Designing a minibinder against a replication-associated protein

The target is the Replication-associated protein ORF2/G2P domain-containing protein from Sphingobium.

Target sequence: MRTNQDRISYRQSVLSFVNLQRFSFPFAVTLTLKQGIAGVGGFAGRYQKIDMYEARKNFRHFMNLLNRQVYGKATARYGKRINVLPVIEGGNGVRVHYHLILDCPRPELELEYPAMIRDCWSRTPWGYNEIHIQSLCDEGWVSYISKLQSKVVYDESFDWENSHLS

Starting binder sequence: DEEEDEEDFKELIRDIRPPMKFFLRQAKKSDNPEAVEKLFFAVVKEMVKNFMDEHPDNEEIRKILIKIVRKLLNEFKREVKKIEKKKQ

Here is the predicted structure of the unmutated complex.
């Protein structure tokens, strides 16, 4: 049996970890995925539906595009990557989507960043045009982080393979 | 339904591996690897709690899950101790 001192809520543990990471200018981002696309062969009988493997692959491609735009050659040369904590959810009649905490590491890009995000997502095979982008520089930060942690049965919703926190 | 429970169990064990890899990388980079360990344990605890809530009546699989998870957590703890010794 655990004492009150031993009880650190899951949300508080995650918030403490996130607060230790350096976020210059964080955004809340919702990216939706197409439910299906024409498969190889493109004929009437070939239709590929989204699954979690394809979703994670698509998100990785999105982040590669965005990192390239923000850091250019430094991504390849020095391994510089944007801080991101992605959560994937949806399926069973609900469109598959990502909720992210996404840093804008260069303040001079703040005004352009939403357009860069939309452009990079639209260039992925599974990117759908429903996108929501919101700055987290106000009191919404803690509430948003807590909401991300109230997800489904096991932590499939976190895309840990595509997470980067420097 | 024992067959369904076993498949969900196998899926849970598989799904612990990505966060384990992520948090080991974070522990190597961190000034406080023990804090990273606590967070990984919190993530796994949440995953286990969700499984237990979805399978409240299968005591046999719950016992097996606790044993396997304890082994995984002990291995993670051993890796963190190695990281802490290298930073001394």
């Amino acid at each position: 049996m655990r004492t009150n001192q031993d009880r650190i809520s899951y949300r508080q543990s995650v918030l403490s970890f996130v607060n230790l990471q350096r976020f210059s200018f964080p955004f809340a981002v919702t990216l939706t995925l197409k439910q299906g696309i024409a498969g190889v062969g493109g004929f009437a009988g070939r239709y590929q539906k989204i699954d979690m493997y394809e979703a994670r692959k698509n998100f990785r491609h999105f982040m590669n595009l965005l990192n390239r735009q923000v850091y250019g050659k430094a991504t390849a040369r020095y391994g510089k990557r944007i801080n991101v904590l992605p959560v994937i959810e949806g399926g069973n009649g609900v469109r598959v989507h990502y909720h992210l905490i996404l840093d804008c590491p260069r303040p001079e890009l703040e005004l352009e960043y939403p357009a860069m995000i939309r452009d990079c997502w639209s260039r992925t095979p599974w990117g759908y045009n429903e996108i929501h982008i919101q700055s987290l520089c106000d009191e919404g930060w803690v509430s948003y982080i807590s909401k991300l942690q109230s997800k489904v049965v096991y932590d499939e919703s976190f895309d840990w393979e595509n997470s980067h926190l420097s | 339904d024992e067959e369904e429970d076993e498949e969900d169990f196998k899926e849970l064990i598989r799904d612990i591996r990505p966060p384990m890899k992520f948090f080991l990388r974070q522990a190597k980079k961190s000034d406080n690897p023990e804090a990273v360990e606590k967070l990984f344990f919190a993530v796994v605890k949440e995953m286990v709690k969700n499984f237990m809530d979805e399978h409240p009546d299968n005591e046999e699989i719950r016992k097996i899950l606790i044993k396997i998870v304890r082994k995984l957590l002990n291995e993670f703890k051993r890796e963190v101790k190695k990281i802490e010794k290298k930073k001394q």

All structures here are computed models, and the binding outcomes drawn from them are predictions, not measurements.

Problem: With the starting binder as the baseline, what does E46H/K49D in its second helix do?

Solution: The design is a better predicted binder and becomes the baseline. H46 rests against target Y10, as the glutamate did, and adds a hydrogen bond to target R2. D49 also reaches R2, whereas the lysine had no steady partner. Elsewhere, binder D15 gains a salt bridge to target R56. Replacing a positive charge near an arginine plausibly helps, but neither mutation is tested alone.

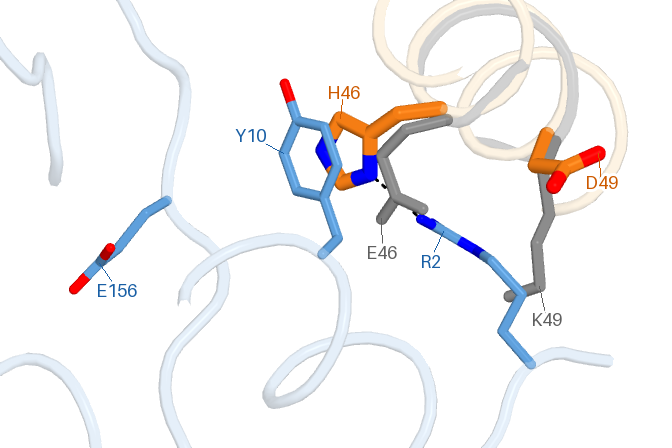
E46H/K49D beside target R2, Y10 and E156, with the old binder laid onto the new pose, old side chains gray, new ones orange and target residues blue. In every panel, a dashed line is a polar contact in that particular model; the text counts only contacts that most of the models share.

Problem: How does D15Q/V43T, with one mutation in each of the first two helices, compare with the baseline?

Solution: It is expected to be a stronger binder, and both mutations are kept. Q15 gives up the salt bridge to target R56 but stays against that residue. T43 preserves valine's contacts with target Y10 and W160 and adds a hydrogen bond to Y10. Threonine offers a hydroxyl at nearly the same size, which may explain the pair's gain.

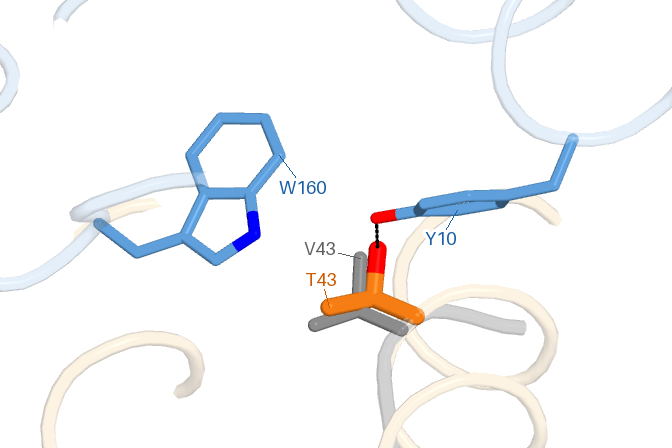
V43T with target Y10 and W160.

Problem: What follows from Q26F/M52I, in helices 1 and 2?

Solution: The result is a far poorer predicted binder, so the baseline stands. Q26 lay against target F17 and hydrogen bonded to the backbone of target L165, while F26 only grazes L165. Binder K29 also loses its hold on target L165 and S166. Position 52 has no steady contact either way, so the likelier cause is phenylalanine's inability to supply that polar link.

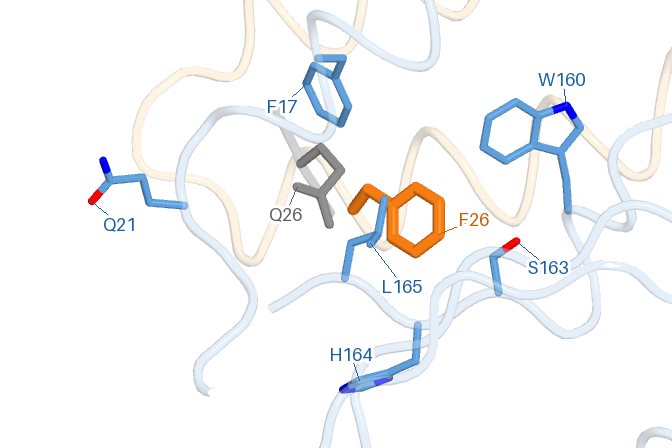
Q26F among target residues including F17 and L165.

Problem: How does the binder fare with T43I/N50Q in helix 2?

Solution: This design is expected to be a much weaker binder and is dropped. I43 adds a contact with target V14 but cannot hydrogen bond to Y10. Q50 still touches target R2 without asparagine's hydrogen bond, and binder D53 loses its salt bridge to target R7. The extra nonpolar contact seems a poor trade for these polar links.

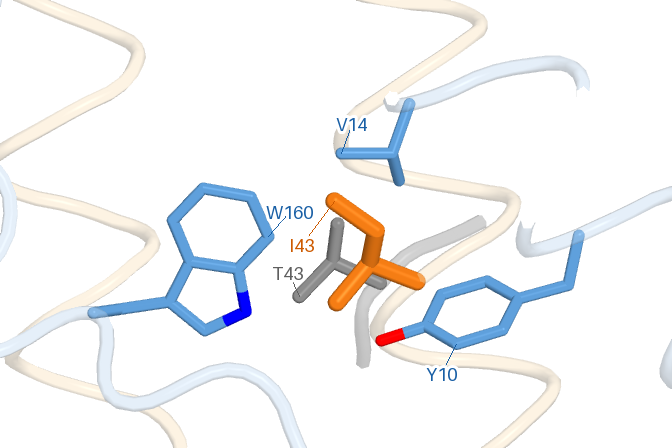
T43I with target Y10, V14 and W160.

Problem: What is the effect of F22Q alone, in helix 1?

Solution: It gives a far poorer predicted binder and is not kept. F22 nestled among target F17, W160, S163, H164 and L165. Glutamine offers only a hydrogen bond to the S163 backbone, and the binder shifts on the target. This largely nonpolar hollow appears to need the broad surface that the ring supplied.

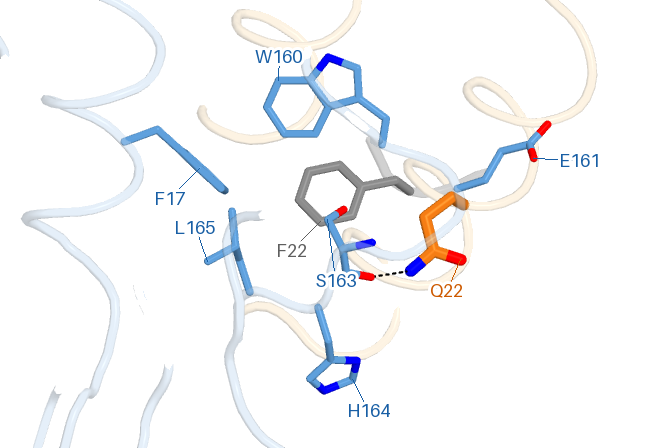
F22Q among target F17, W160, E161, S163, H164 and L165.

Problem: What happens with P19A, a turn earlier in the same helix?

Solution: The design is expected to be a stronger binder, and A19 joins the baseline. Both proline and alanine touch target W160, so the contacts do not explain the gain. Alanine restores a backbone NH and suits a helix better, which may steady this part of the binder.

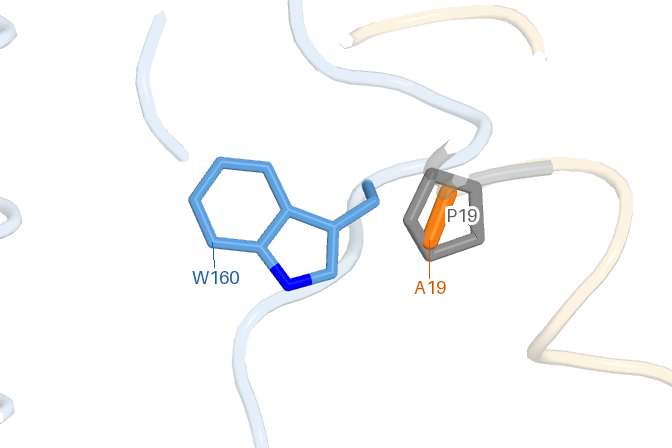
P19A beside target W160.

Problem: How does F23N/A42G, spanning helices 1 and 2, turn out?

Solution: It is a much poorer predicted binder and is discarded. In the baseline, F23 meets target W160 and A42 meets target Y10. The mutant cannot be placed reliably on the target, so its contacts are unknown. Losing an aromatic surface and loosening a helix with glycine could each contribute.

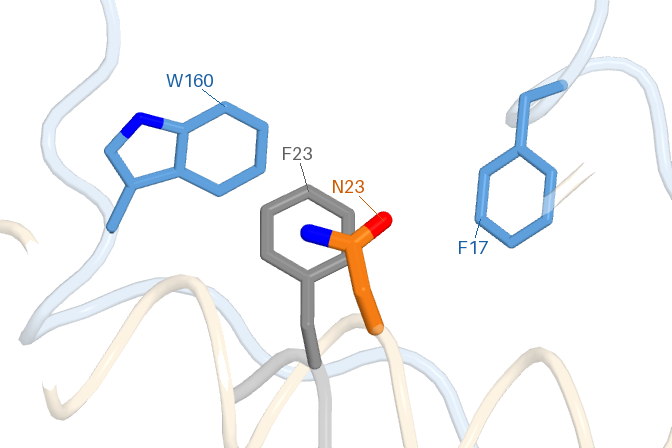
F23N with target F17 and W160.

Problem: What does P18G/Q26N do in helix 1?

Solution: Predicted binding is about the same, and the baseline stays. G18 only brushes target W160 and E161, where proline sat against E161. The shorter N26 still meets target F17 but loses the hydrogen bonds to target R22 and the L165 backbone. New contacts may compensate: binder Q15 hydrogen bonds to target R56, and binder F22 meets target F17.

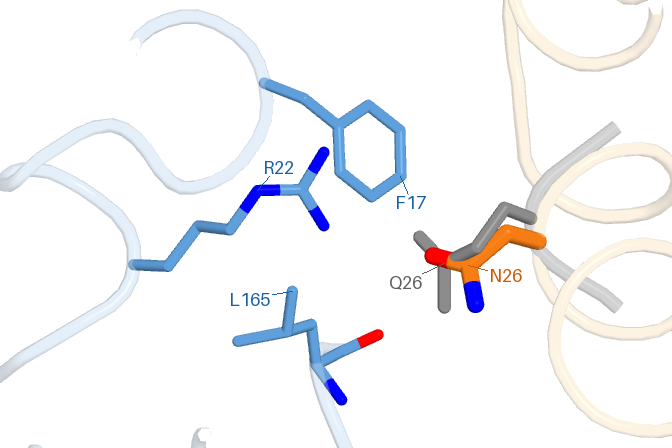
Q26N with target F17, R22 and L165.

Problem: E11Q removes a charge from helix 1. How does the design compare?

Solution: It is expected to bind about as well as the baseline and is not adopted. E11 formed a salt bridge with target R56, while Q11 only skims target Y53 and R56. That bridge seems to be worth little overall, perhaps because pairing charges costs them favorable contact with water.

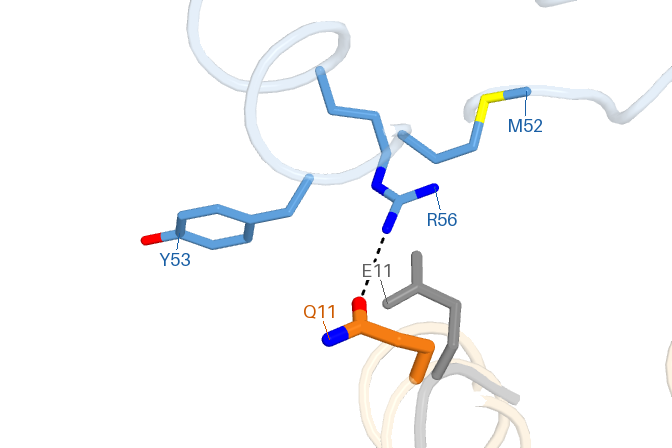
E11Q near target M52, Y53 and R56.

Problem: What comes of E11D/P18G, both in helix 1?

Solution: This is a better predicted binder and becomes the baseline. D11 keeps the salt bridge to target R56 on a shorter side chain, and G18 has only glancing contact with target W160 and E161. Binder R14 now leans on target Y53, and binder F22 on target F17. The helix may settle more favorably, though the gain cannot be assigned to either mutation.

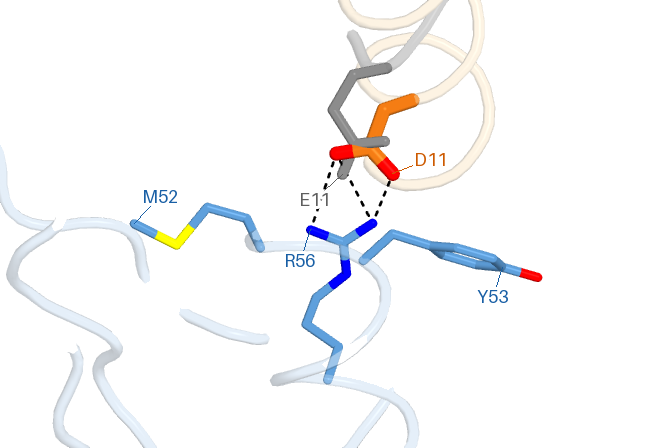
E11D near target M52, Y53 and R56.

Problem: Where does N50D/L73V, in helices 2 and 3, stand against the baseline?

Solution: It is a comparable predicted binder and is not carried forward. D50 turns the hydrogen bond with target R2 into a salt bridge, while position 73 has no lasting target contact before or after. With other binder acids already near R2, another charge may add little.

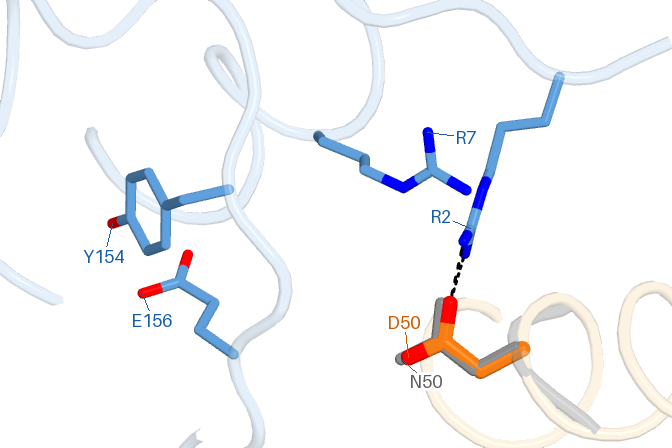
N50D with target R2, R7, Y154 and E156.

Problem: What about A35L/N50D, both in helix 2?

Solution: Expected binding is essentially unchanged, as is the baseline. D50 again makes a salt bridge with target R2 in place of a hydrogen bond. Neither alanine nor leucine at binder position 35 steadily engages the target. The two designs together suggest that asparagine and aspartate serve similarly at position 50.

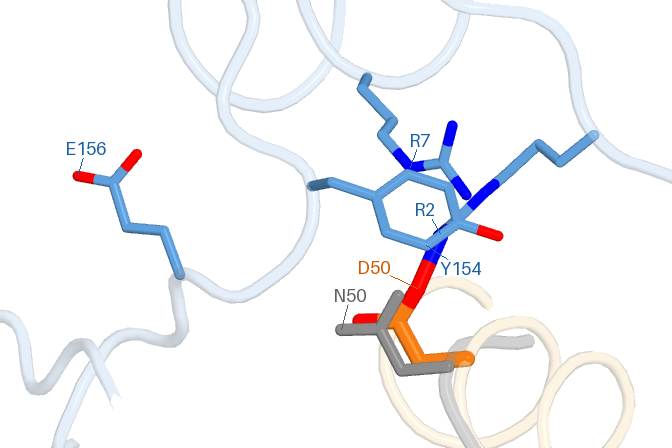
N50D in the A35L/N50D design, near target R2, R7, Y154 and E156.

Problem: E6L/K29I replaces two charged residues in helix 1. What is the result?

Solution: The design is predicted to bind about equally well and is set aside. Position 6 has no steady partner in either form. I29 trades lysine's hydrogen bond to the target L165 backbone for contact with target S166, so that bond appears dispensable.

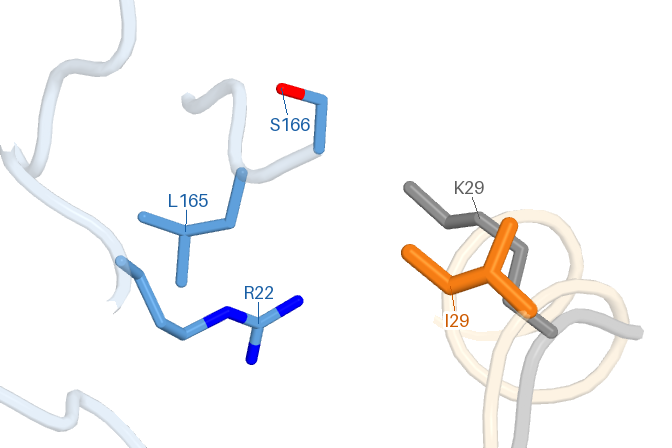
K29I with target R22, L165 and S166.

Problem: How does D11M/T43V, in helices 1 and 2, fare?

Solution: A weaker binder is expected, and the baseline holds. M11 touches target Y53 instead of pairing with target R56. V43 stays against target Y10 and W160 but loses the hydrogen bond, and binder A42 loses contact with Y10. Since E11Q was tolerated, the missing threonine hydroxyl is a reasonable suspect, although methionine may share the blame.

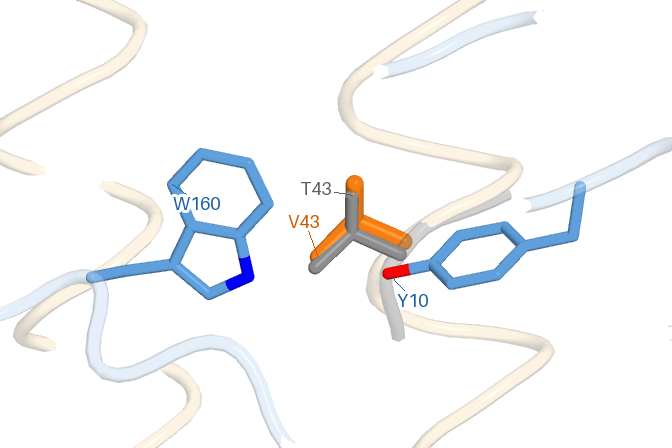
T43V with target Y10 and W160.

Problem: What is the outcome of F23L/K29Y in helix 1?

Solution: The design is a far poorer predicted binder and is rejected. L23 loses phenylalanine's contact with target W160 and scarcely reaches target F17, while binder F22 also parts from F17. Y29 lies against target R22 and S166 in place of the bond to the L165 backbone. Position 29 has tolerated losing that bond, which points toward F23L, though tyrosine's bulk could matter too.

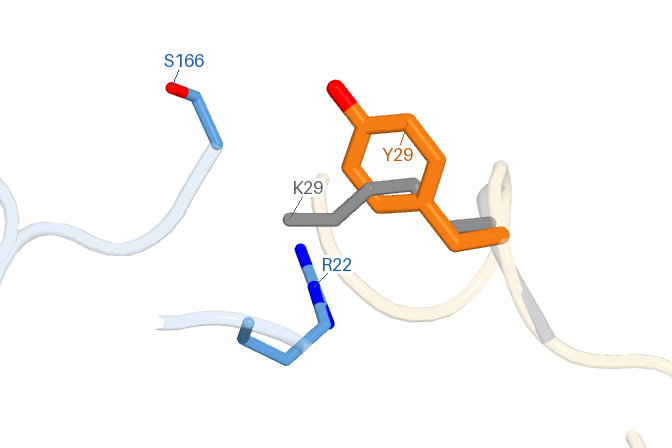
K29Y near target R22 and S166, with the old binder laid onto the new pose.

Problem: How does K29I/E79Q, in helices 1 and 3, compare?

Solution: It is a similar predicted binder, and neither mutation is kept. I29 again exchanges the bond to target L165 for contact with target S166, and binder R25 gains a hydrogen bond to target H164. Position 79 makes no steady contact with either side chain. Isoleucine again seems an acceptable substitute at position 29.

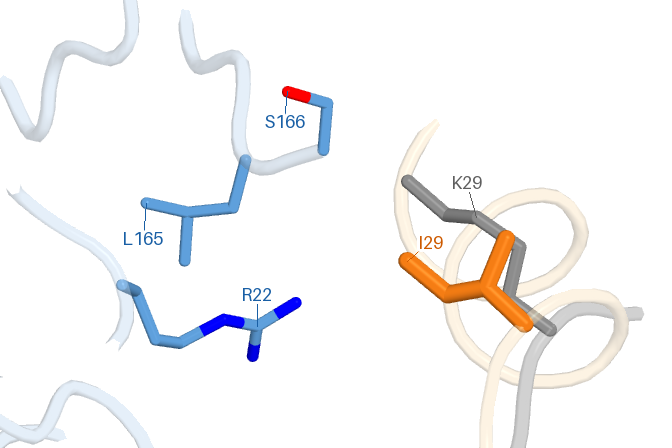
K29I in the K29I/E79Q design, near target R22, L165 and S166.

Problem: What does F22L/Q26H do in helix 1?

Solution: This design is expected to be a far weaker binder, and the baseline remains. F22 filled the hollow between target F17 and W160, while Q26 hydrogen bonded to target R22 and the L165 backbone. The modeled complex is too uncertain to assign new contacts. Leucine may fill the hollow poorly, in keeping with F22Q, but the effect of histidine cannot be separated.

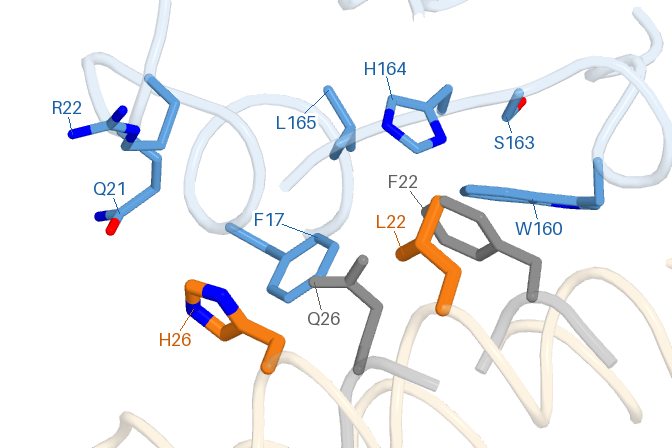
F22L/Q26H among target residues including F17, R22, W160 and L165.

The best design overall carries E11D/D15Q/P18G/P19A/V43T/E46H/K49D. It is a far better predicted binder than the start, and its interface is modeled with confidence.

Final binder sequence: DEEEDEEDFKDLIRQIRGAMKFFLRQAKKSDNPEAVEKLFFATVKHMVDNFMDEHPDNEEIRKILIKIVRKLLNEFKREVKKIEKKKQ

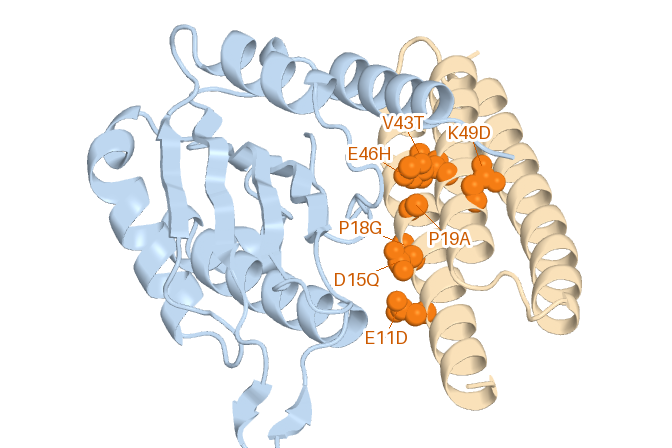
The final complex, with the target pale blue, the binder pale orange and side chains that differ from the start as orange spheres.

The predictions favor an aromatic center on binder helix 1, with F22 in the hollow lined by target F17, W160 and S163 to L165, and binder F23 against target W160. Beside them, alanine is preferred to proline at position 19. Position 26 suits a polar amide, with glutamine reaching target R22 and the L165 backbone. Earlier in the helix, the favored combination places binder D11 and Q15 by target R56, with glycine at 18.

On helix 2, the predictions favor a small hydrogen-bonding side chain at 43, where threonine meets target Y10, flanked by the nonpolar binder residues L39 and A42. Binder H46, D49, N50 and D53 present a polar, acidic face to target R2 and R7. Position 29 accepts lysine or isoleucine, and position 50 asparagine or aspartate. The models argue against replacing either central phenylalanine, putting a ring at 26, or making 43 purely nonpolar, although among these only the loss of F22 is tested alone.